The starting design was a 65-residue minibinder set against a DUF3467 domain-containing protein from Chitinivorax, with one strand paired along a target strand and a helix resting on an adjoining loop.

Target sequence: MEPKSKSNPAGTFETDRRERRYANHLQVGYNHAEFLLDFGQLYEDSTGPLIHTRLVTGPEQLKAMTQLMQRCVEEYEDKYGLIDSPLEH

Starting design: GKITKSTRNVKPDLSDPERIKHLAKALIKYEGFTKEEIKAMSEKELKKVLQEKFSPLYYLTMTVQ

Modelled complex:
Amino acid sequence: MEPKSKSNPAGTFETDRRERRYANHLQVGYNHAEFLLDFGQLYEDSTGPLIHTRLVTGPEQLKAMTQLMQRCVEEYEDKYGLIDSPLEH
Amino acid sequence: GKITKSTRNVKPDLSDPERIKHLAKALIKYEGFTKEEIKAMSEKELKKVLQEKFSPLYYLTMTVQ
Repeated sequence: MEPKSKSNPAGTFETDRRERRYANHLQVGYNHAEFLLDFGQLYEDSTGPLIHTRLVTGPEQLKAMTQLMQRCVEEYEDKYGLIDSPLEH
Repeated sequence: GKITKSTRNVKPDLSDPERIKHLAKALIKYEGFTKEEIKAMSEKELKKVLQEKFSPLYYLTMTVQ
């Protein structure tokens, strides 16, 4: 992404005003054509997660993103040790 | 965290031409439409078909704390 000095017209942007949002909750919807990713955050003292980011992508793109994320986890574990798994199943 | 599953109907937001193009290709690939049939549709009719065919979703949900 290339930063520009002002604003991003039409939302194509890479500027410095975007803050990162913490996500510890994910809902994934799919059908034959698409995947929907809904990210949210459960605060320690809240009654439930709030969805703050919704994305849509295609199956090929999602598969590639999953492979990238898995590669990053593997590299992290090689450098810093195994991540405790939060899932029971 | 646990994974839970459900089904939902969520109508696609069809404001992005790239999403419309992707879904129109999926009509041809998966729903038996031809390129000629797609080309013959008005924009309004195409959007209606896309919303009908691609609203059903399988959902999986997980939280990690």

The binder's Tyr58, Leu60, Met62 and Val64 formed backbone hydrogen bonds with target Tyr30, Val28, Leu26 and Asn24, respectively. Its first helix covered target His32, Ala33 and Glu34, with binder Arg19 forming a salt bridge to Glu34. All structures and outcomes here are model predictions, and experiments might show otherwise.

Each mutant was compared with the parent sequence, meaning the best design up to that point.

## Mutant 1: L23I/F54Y

With L23I/F54Y, predicted binding dropped. In the parent sequence, Leu23 in the helix lay against target Glu34, while Phe54 in a loop touched target Ala33 and made a backbone hydrogen bond to Asn31. The mutant could not be placed reliably on the target, and neither swap could be blamed alone.

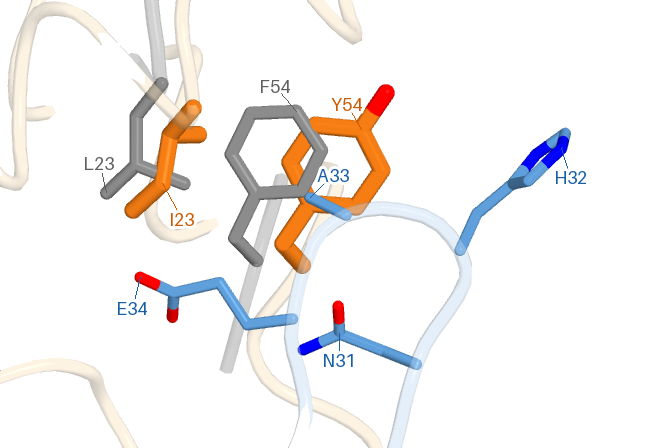
L23I/F54Y is shown with old side chains in gray, new ones in orange, and target Asn31, His32, Ala33 and Glu34 in blue. These views use one predicted model apiece and draw its polar contacts as dashes; the text counts only contacts that most of the models share.

## Mutant 2: L23M

When the binder carried L23M, its modelled affinity held steady. Methionine rested on target Glu34 as leucine had, although binder His22 lost its contact with that residue. A flexible nonpolar chain of similar volume seemed acceptable here, but the swap was not kept.

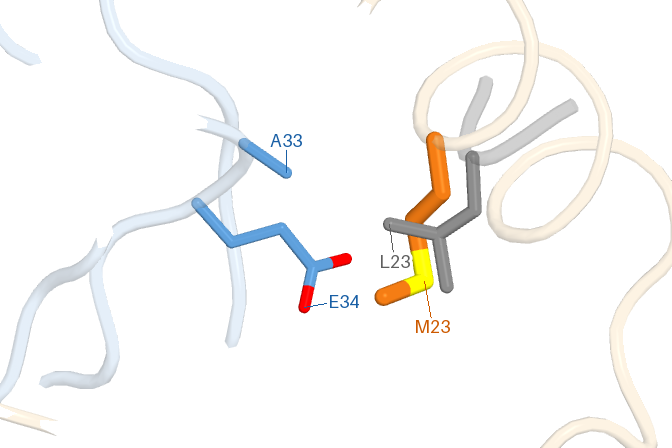
L23M is shown beside target Ala33 and Glu34.

## Mutant 3: R19Y/Y30N

R19Y/Y30N was a probable impairment, and a large one in the prediction. Both swaps lay in the helix, where Arg19 had met target Glu34 and Val56, and the binder's Tyr30 had leaned on target His32. No dependable complex emerged. Losing either the positive charge or the aromatic packing could have been responsible.

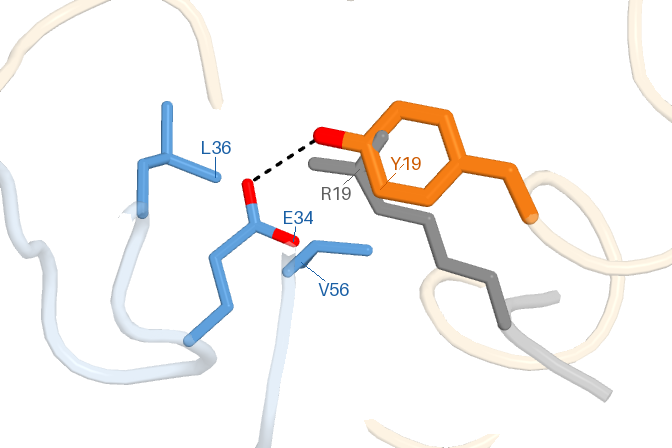
R19Y is shown with target Glu34, Leu36 and Val56.

## Mutant 4: Y59M

Given Y59M, computed binding stayed level. On the pairing strand, Tyr59 had covered target Gln27, Val28 and Gly29 and hydrogen-bonded to Asp38. Methionine retained only the Val28 and Gly29 contacts, which suggested that the hydrogen bond was dispensable. The parent sequence stayed as it was.

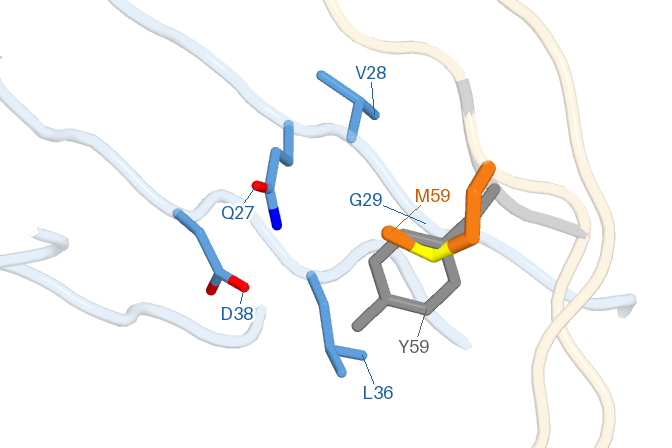
Y59M is shown against target Gln27, Val28, Gly29, Leu36 and Asp38.

## Mutant 5: Y59W

When the binder carried Y59W, its predicted affinity rose. Tryptophan kept tyrosine's contacts with target Gln27, Val28 and Gly29, reached Leu36, and packed against Asp38 in place of the hydrogen bond. Binder Val10 also came into contact with target Leu36.

Glycine has no side chain, so the surface around target Gly29 plausibly left room for a broad, flat ring. Y59W entered the parent sequence.

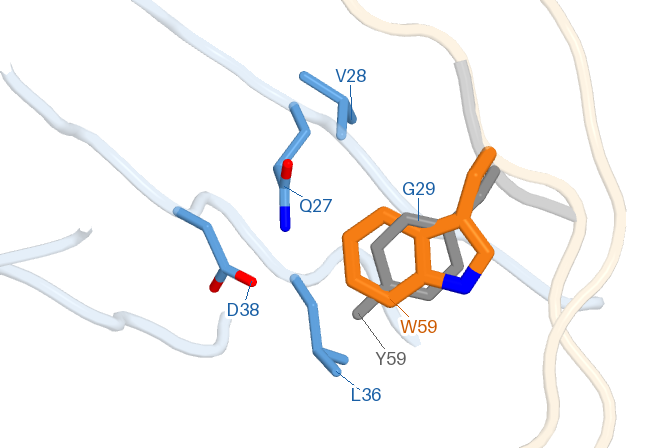
Y59W is shown against target Gln27, Val28, Gly29, Leu36 and Asp38.

## Mutant 6: V10A/L23F

For V10A/L23F, the prediction was a severe impairment. The swaps shortened loop residue Val10, which had touched target Leu36, and enlarged Leu23 beside target Glu34. With no trustworthy placement of the mutant, lost packing could not be distinguished from crowding.

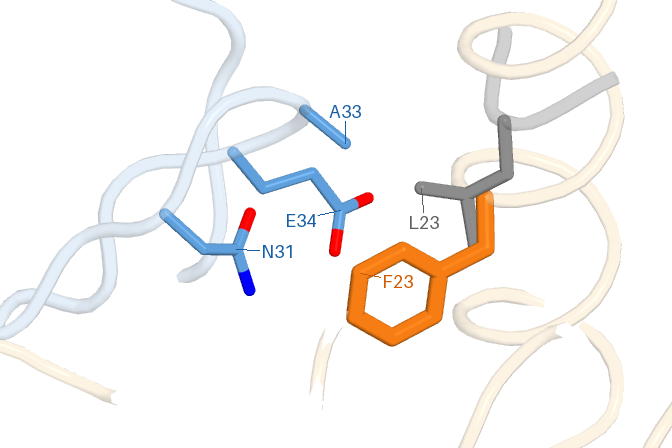
L23F is shown near target Asn31, Ala33 and Glu34.

## Mutant 7: L57F/Y58K

Modelled binding rose with L57F/Y58K. In the parent sequence, strand residue Leu57 touched target Gly29, Tyr30, Asn31 and Leu36, and phenylalanine extended this patch to Glu34. Lys58 preserved both the backbone hydrogen bond and the packing that Tyr58 had made with target Tyr30.

The gain came even though binder Arg19 and His22 stopped packing against target Glu34, and binder Ala26 against target Ala33. The wider ring at position 57 was a plausible cause, but the swaps were not tested separately. Both were carried forward.

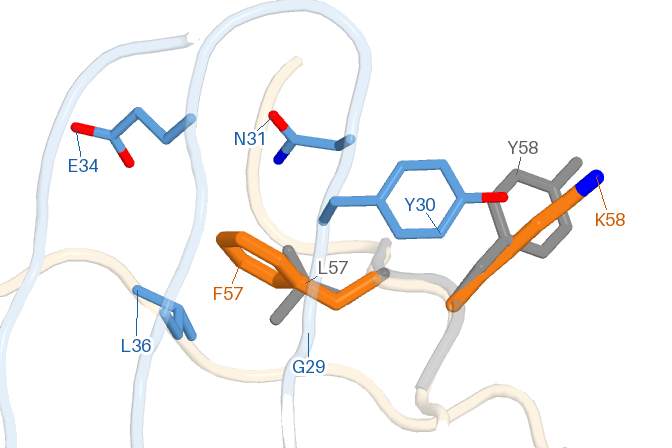
L57F/Y58K is shown with target Gly29, Tyr30, Asn31, Glu34 and Leu36.

## Mutant 8: L23F

When the binder carried L23F as its only new swap, its expected affinity fell sharply. Leucine had touched target Glu34, and phenylalanine touched Ala33 as well, so the contacts alone did not explain the loss. Since methionine had been tolerated, a rigid, bulky ring may have disturbed how the helix sat.

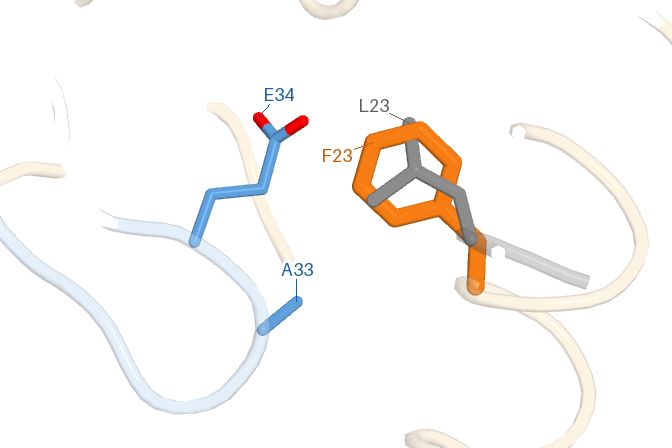
L23F is shown beside target Ala33 and Glu34.

## Mutant 9: R19K

R19K was predicted to be a major impairment. Lysine preserved the salt bridge to target Glu34 but lost arginine's contact with Val56, while binder Thr63 gained one with target Asn24. Charge alone was apparently insufficient. Arginine's longer reach and flat guanidinium group may have let it engage Glu34 and Val56 together.

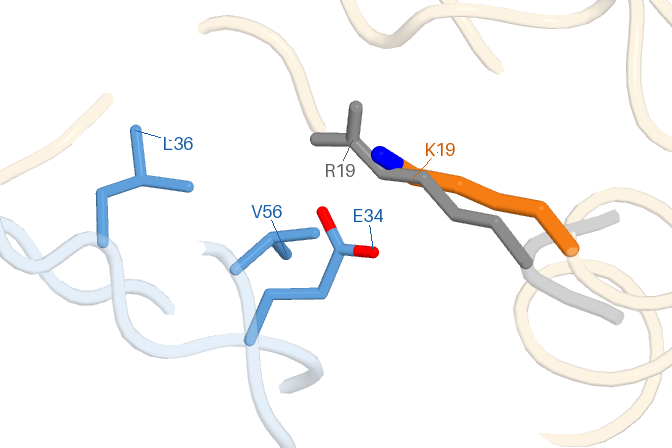
R19K is shown with target Glu34, Leu36 and Val56.

## Mutant 10: F57L/M62F

Given F57L/M62F, computed binding dropped. Returning position 57 to leucine removed its contact with target Glu34, against which binder Arg19 and His22 packed again. Farther along the strand, Phe62 simply kept methionine's backbone hydrogen bond to target Leu26. The result fitted a preference for phenylalanine at position 57, though M62F could have contributed.

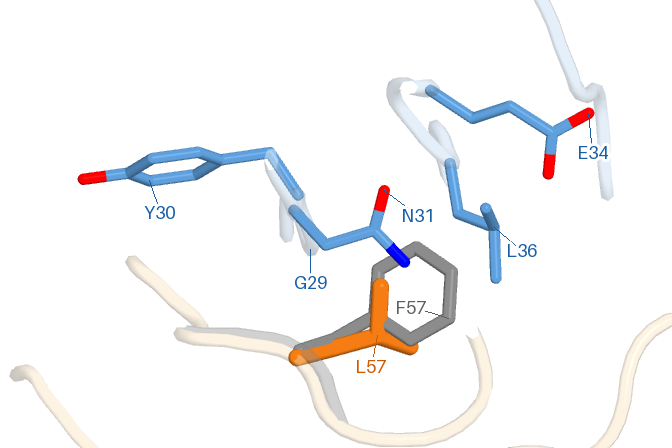
F57L is shown with target Gly29, Tyr30, Asn31, Glu34 and Leu36.

## Mutant 11: R8K/R19L

With R8K/R19L in the binder, predicted affinity fell steeply. Arg8, on the first strand, had only grazed target Gln27, whereas Arg19 had held Glu34 and Val56. The mutant had no reliable bound arrangement. Because leucine cannot form a salt bridge, R19L was the likelier cause, although it was not isolated.

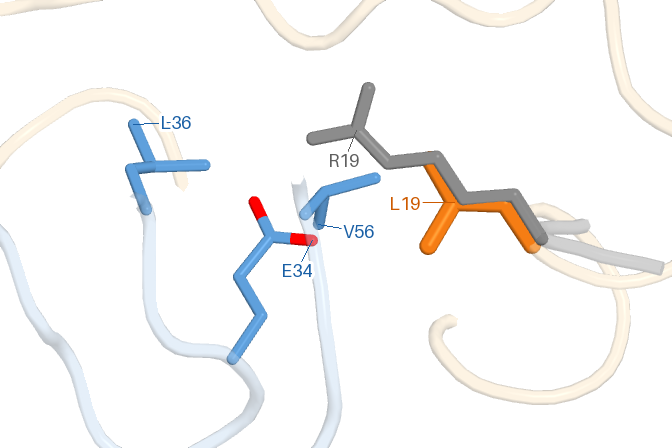
R19L is shown near target Glu34, Leu36 and Val56.

## Mutant 12: K29R

K29R was a probable wash in the model. Neither lysine nor arginine at this helix position made a lasting contact with the target, so exchanging one positive side chain for another presumably changed little. The swap was not kept.

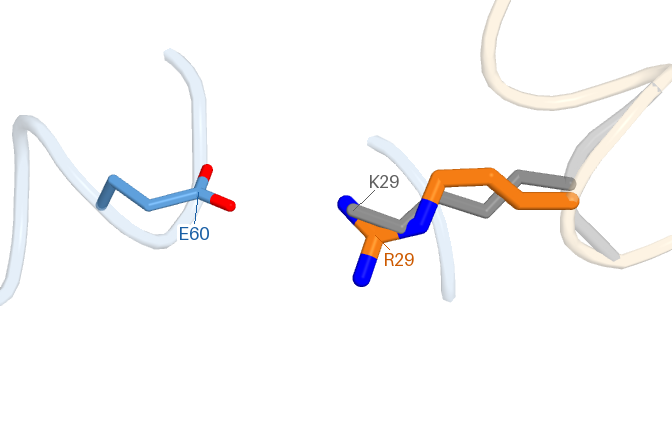
K29R is shown with target Glu60.

## Mutant 13: F57H

Predicted binding dropped greatly with F57H. Histidine retained the contacts with target Gly29, Tyr30, Asn31 and Leu36 and added a hydrogen bond to Asn31. It no longer reached target Glu34, where binder Arg19 resumed packing. The new bond may not have repaid the cost of taking a smaller, more polar ring out of water.

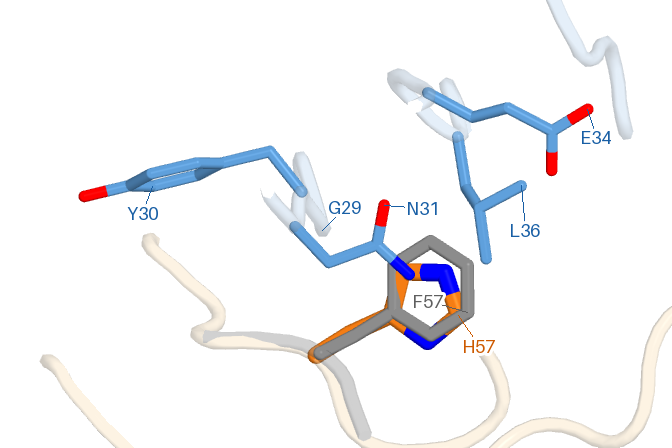
F57H is shown against target Gly29, Tyr30, Asn31, Glu34 and Leu36.

## Mutant 14: F57D

When the binder carried F57D, its modelled affinity fell far below that of the parent sequence, and no convincing complex formed. Phenylalanine had spanned a patch that included the target's nonpolar Leu36 and acidic Glu34. A short, negative aspartate would probably cover the first poorly and repel the second.

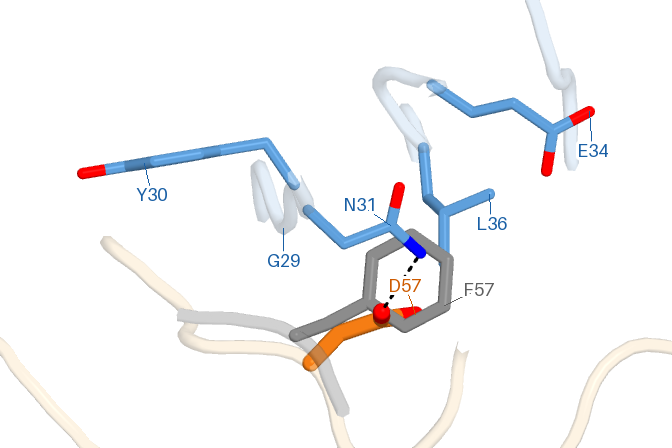
F57D is shown near target Gly29, Tyr30, Asn31, Glu34 and Leu36.

## Mutant 15: F54W/P56E

F54W/P56E came out of the prediction as a probable improvement. In the loop, Trp54 kept phenylalanine's contact with target Ala33 and its backbone hydrogen bond to Asn31. On the strand, Glu56 made a backbone hydrogen bond to target Asn31, as proline had.

The new contacts arose elsewhere, as binder Ala26 returned to target Ala33 and binder Met62 packed against target Leu26. The pair may have subtly reseated the binder, though neither swap could be credited alone. Both joined the parent sequence.

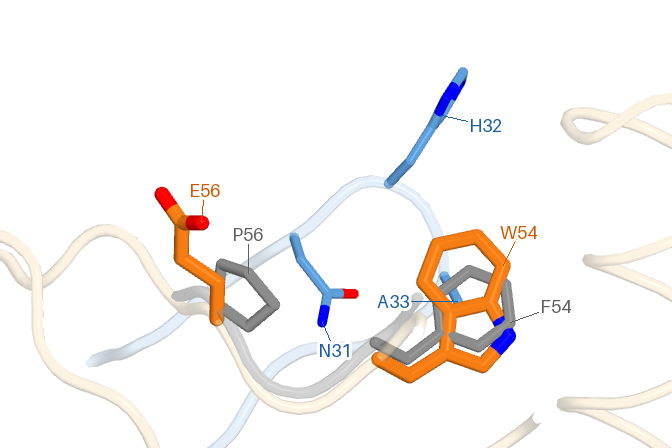
F54W/P56E is shown beside target Asn31, His32 and Ala33.

## Mutant 16: E56T/V64L

Given E56T/V64L, expected binding stayed level. Thr56 kept the hydrogen bond to target Asn31, a backbone interaction that proline and glutamate had also supplied. Near the binder's C-terminus, Val64 had by now no stable contact, whereas Leu64 reached target Leu42. Binder Met62 also touched target Leu87. These additions brought no evident net benefit, and the swaps were not kept.

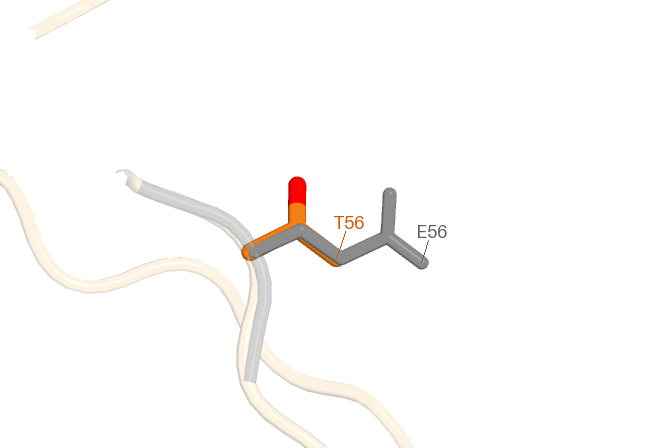
E56T is shown with no target residue close enough to be drawn.

## The resulting design

The best design combined F54W/P56E/L57F/Y58K/Y59W and was predicted to bind far better than the starting design.

Final sequence: GKITKSTRNVKPDLSDPERIKHLAKALIKYEGFTKEEIKAMSEKELKKVLQEKWSEFKWLTMTVQ

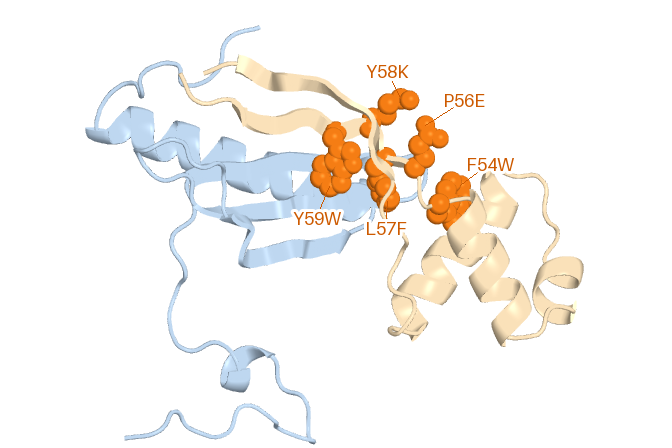
The whole final complex is shown with the target in pale blue, the binder in pale orange and the side chains that differ from the start as orange spheres.

The predictions favored a binder that paired the backbone of positions 58, 60 and 62 with target Tyr30, Val28 and Leu26, and laid large aromatic side chains over target Gly29 and Leu36. Tryptophan did best at binder position 59. At position 57 they favored phenylalanine, which arrived with Lys58, and strongly disfavored histidine and aspartate. Binder Trp54 and Glu56 were favored as a pair near target Asn31 and Ala33.

In the binder's helix, the predictions favored arginine at position 19 to engage target Glu34 and Val56, with even lysine a poor substitute. Position 23 suited leucine or methionine, and phenylalanine was the side chain to avoid there.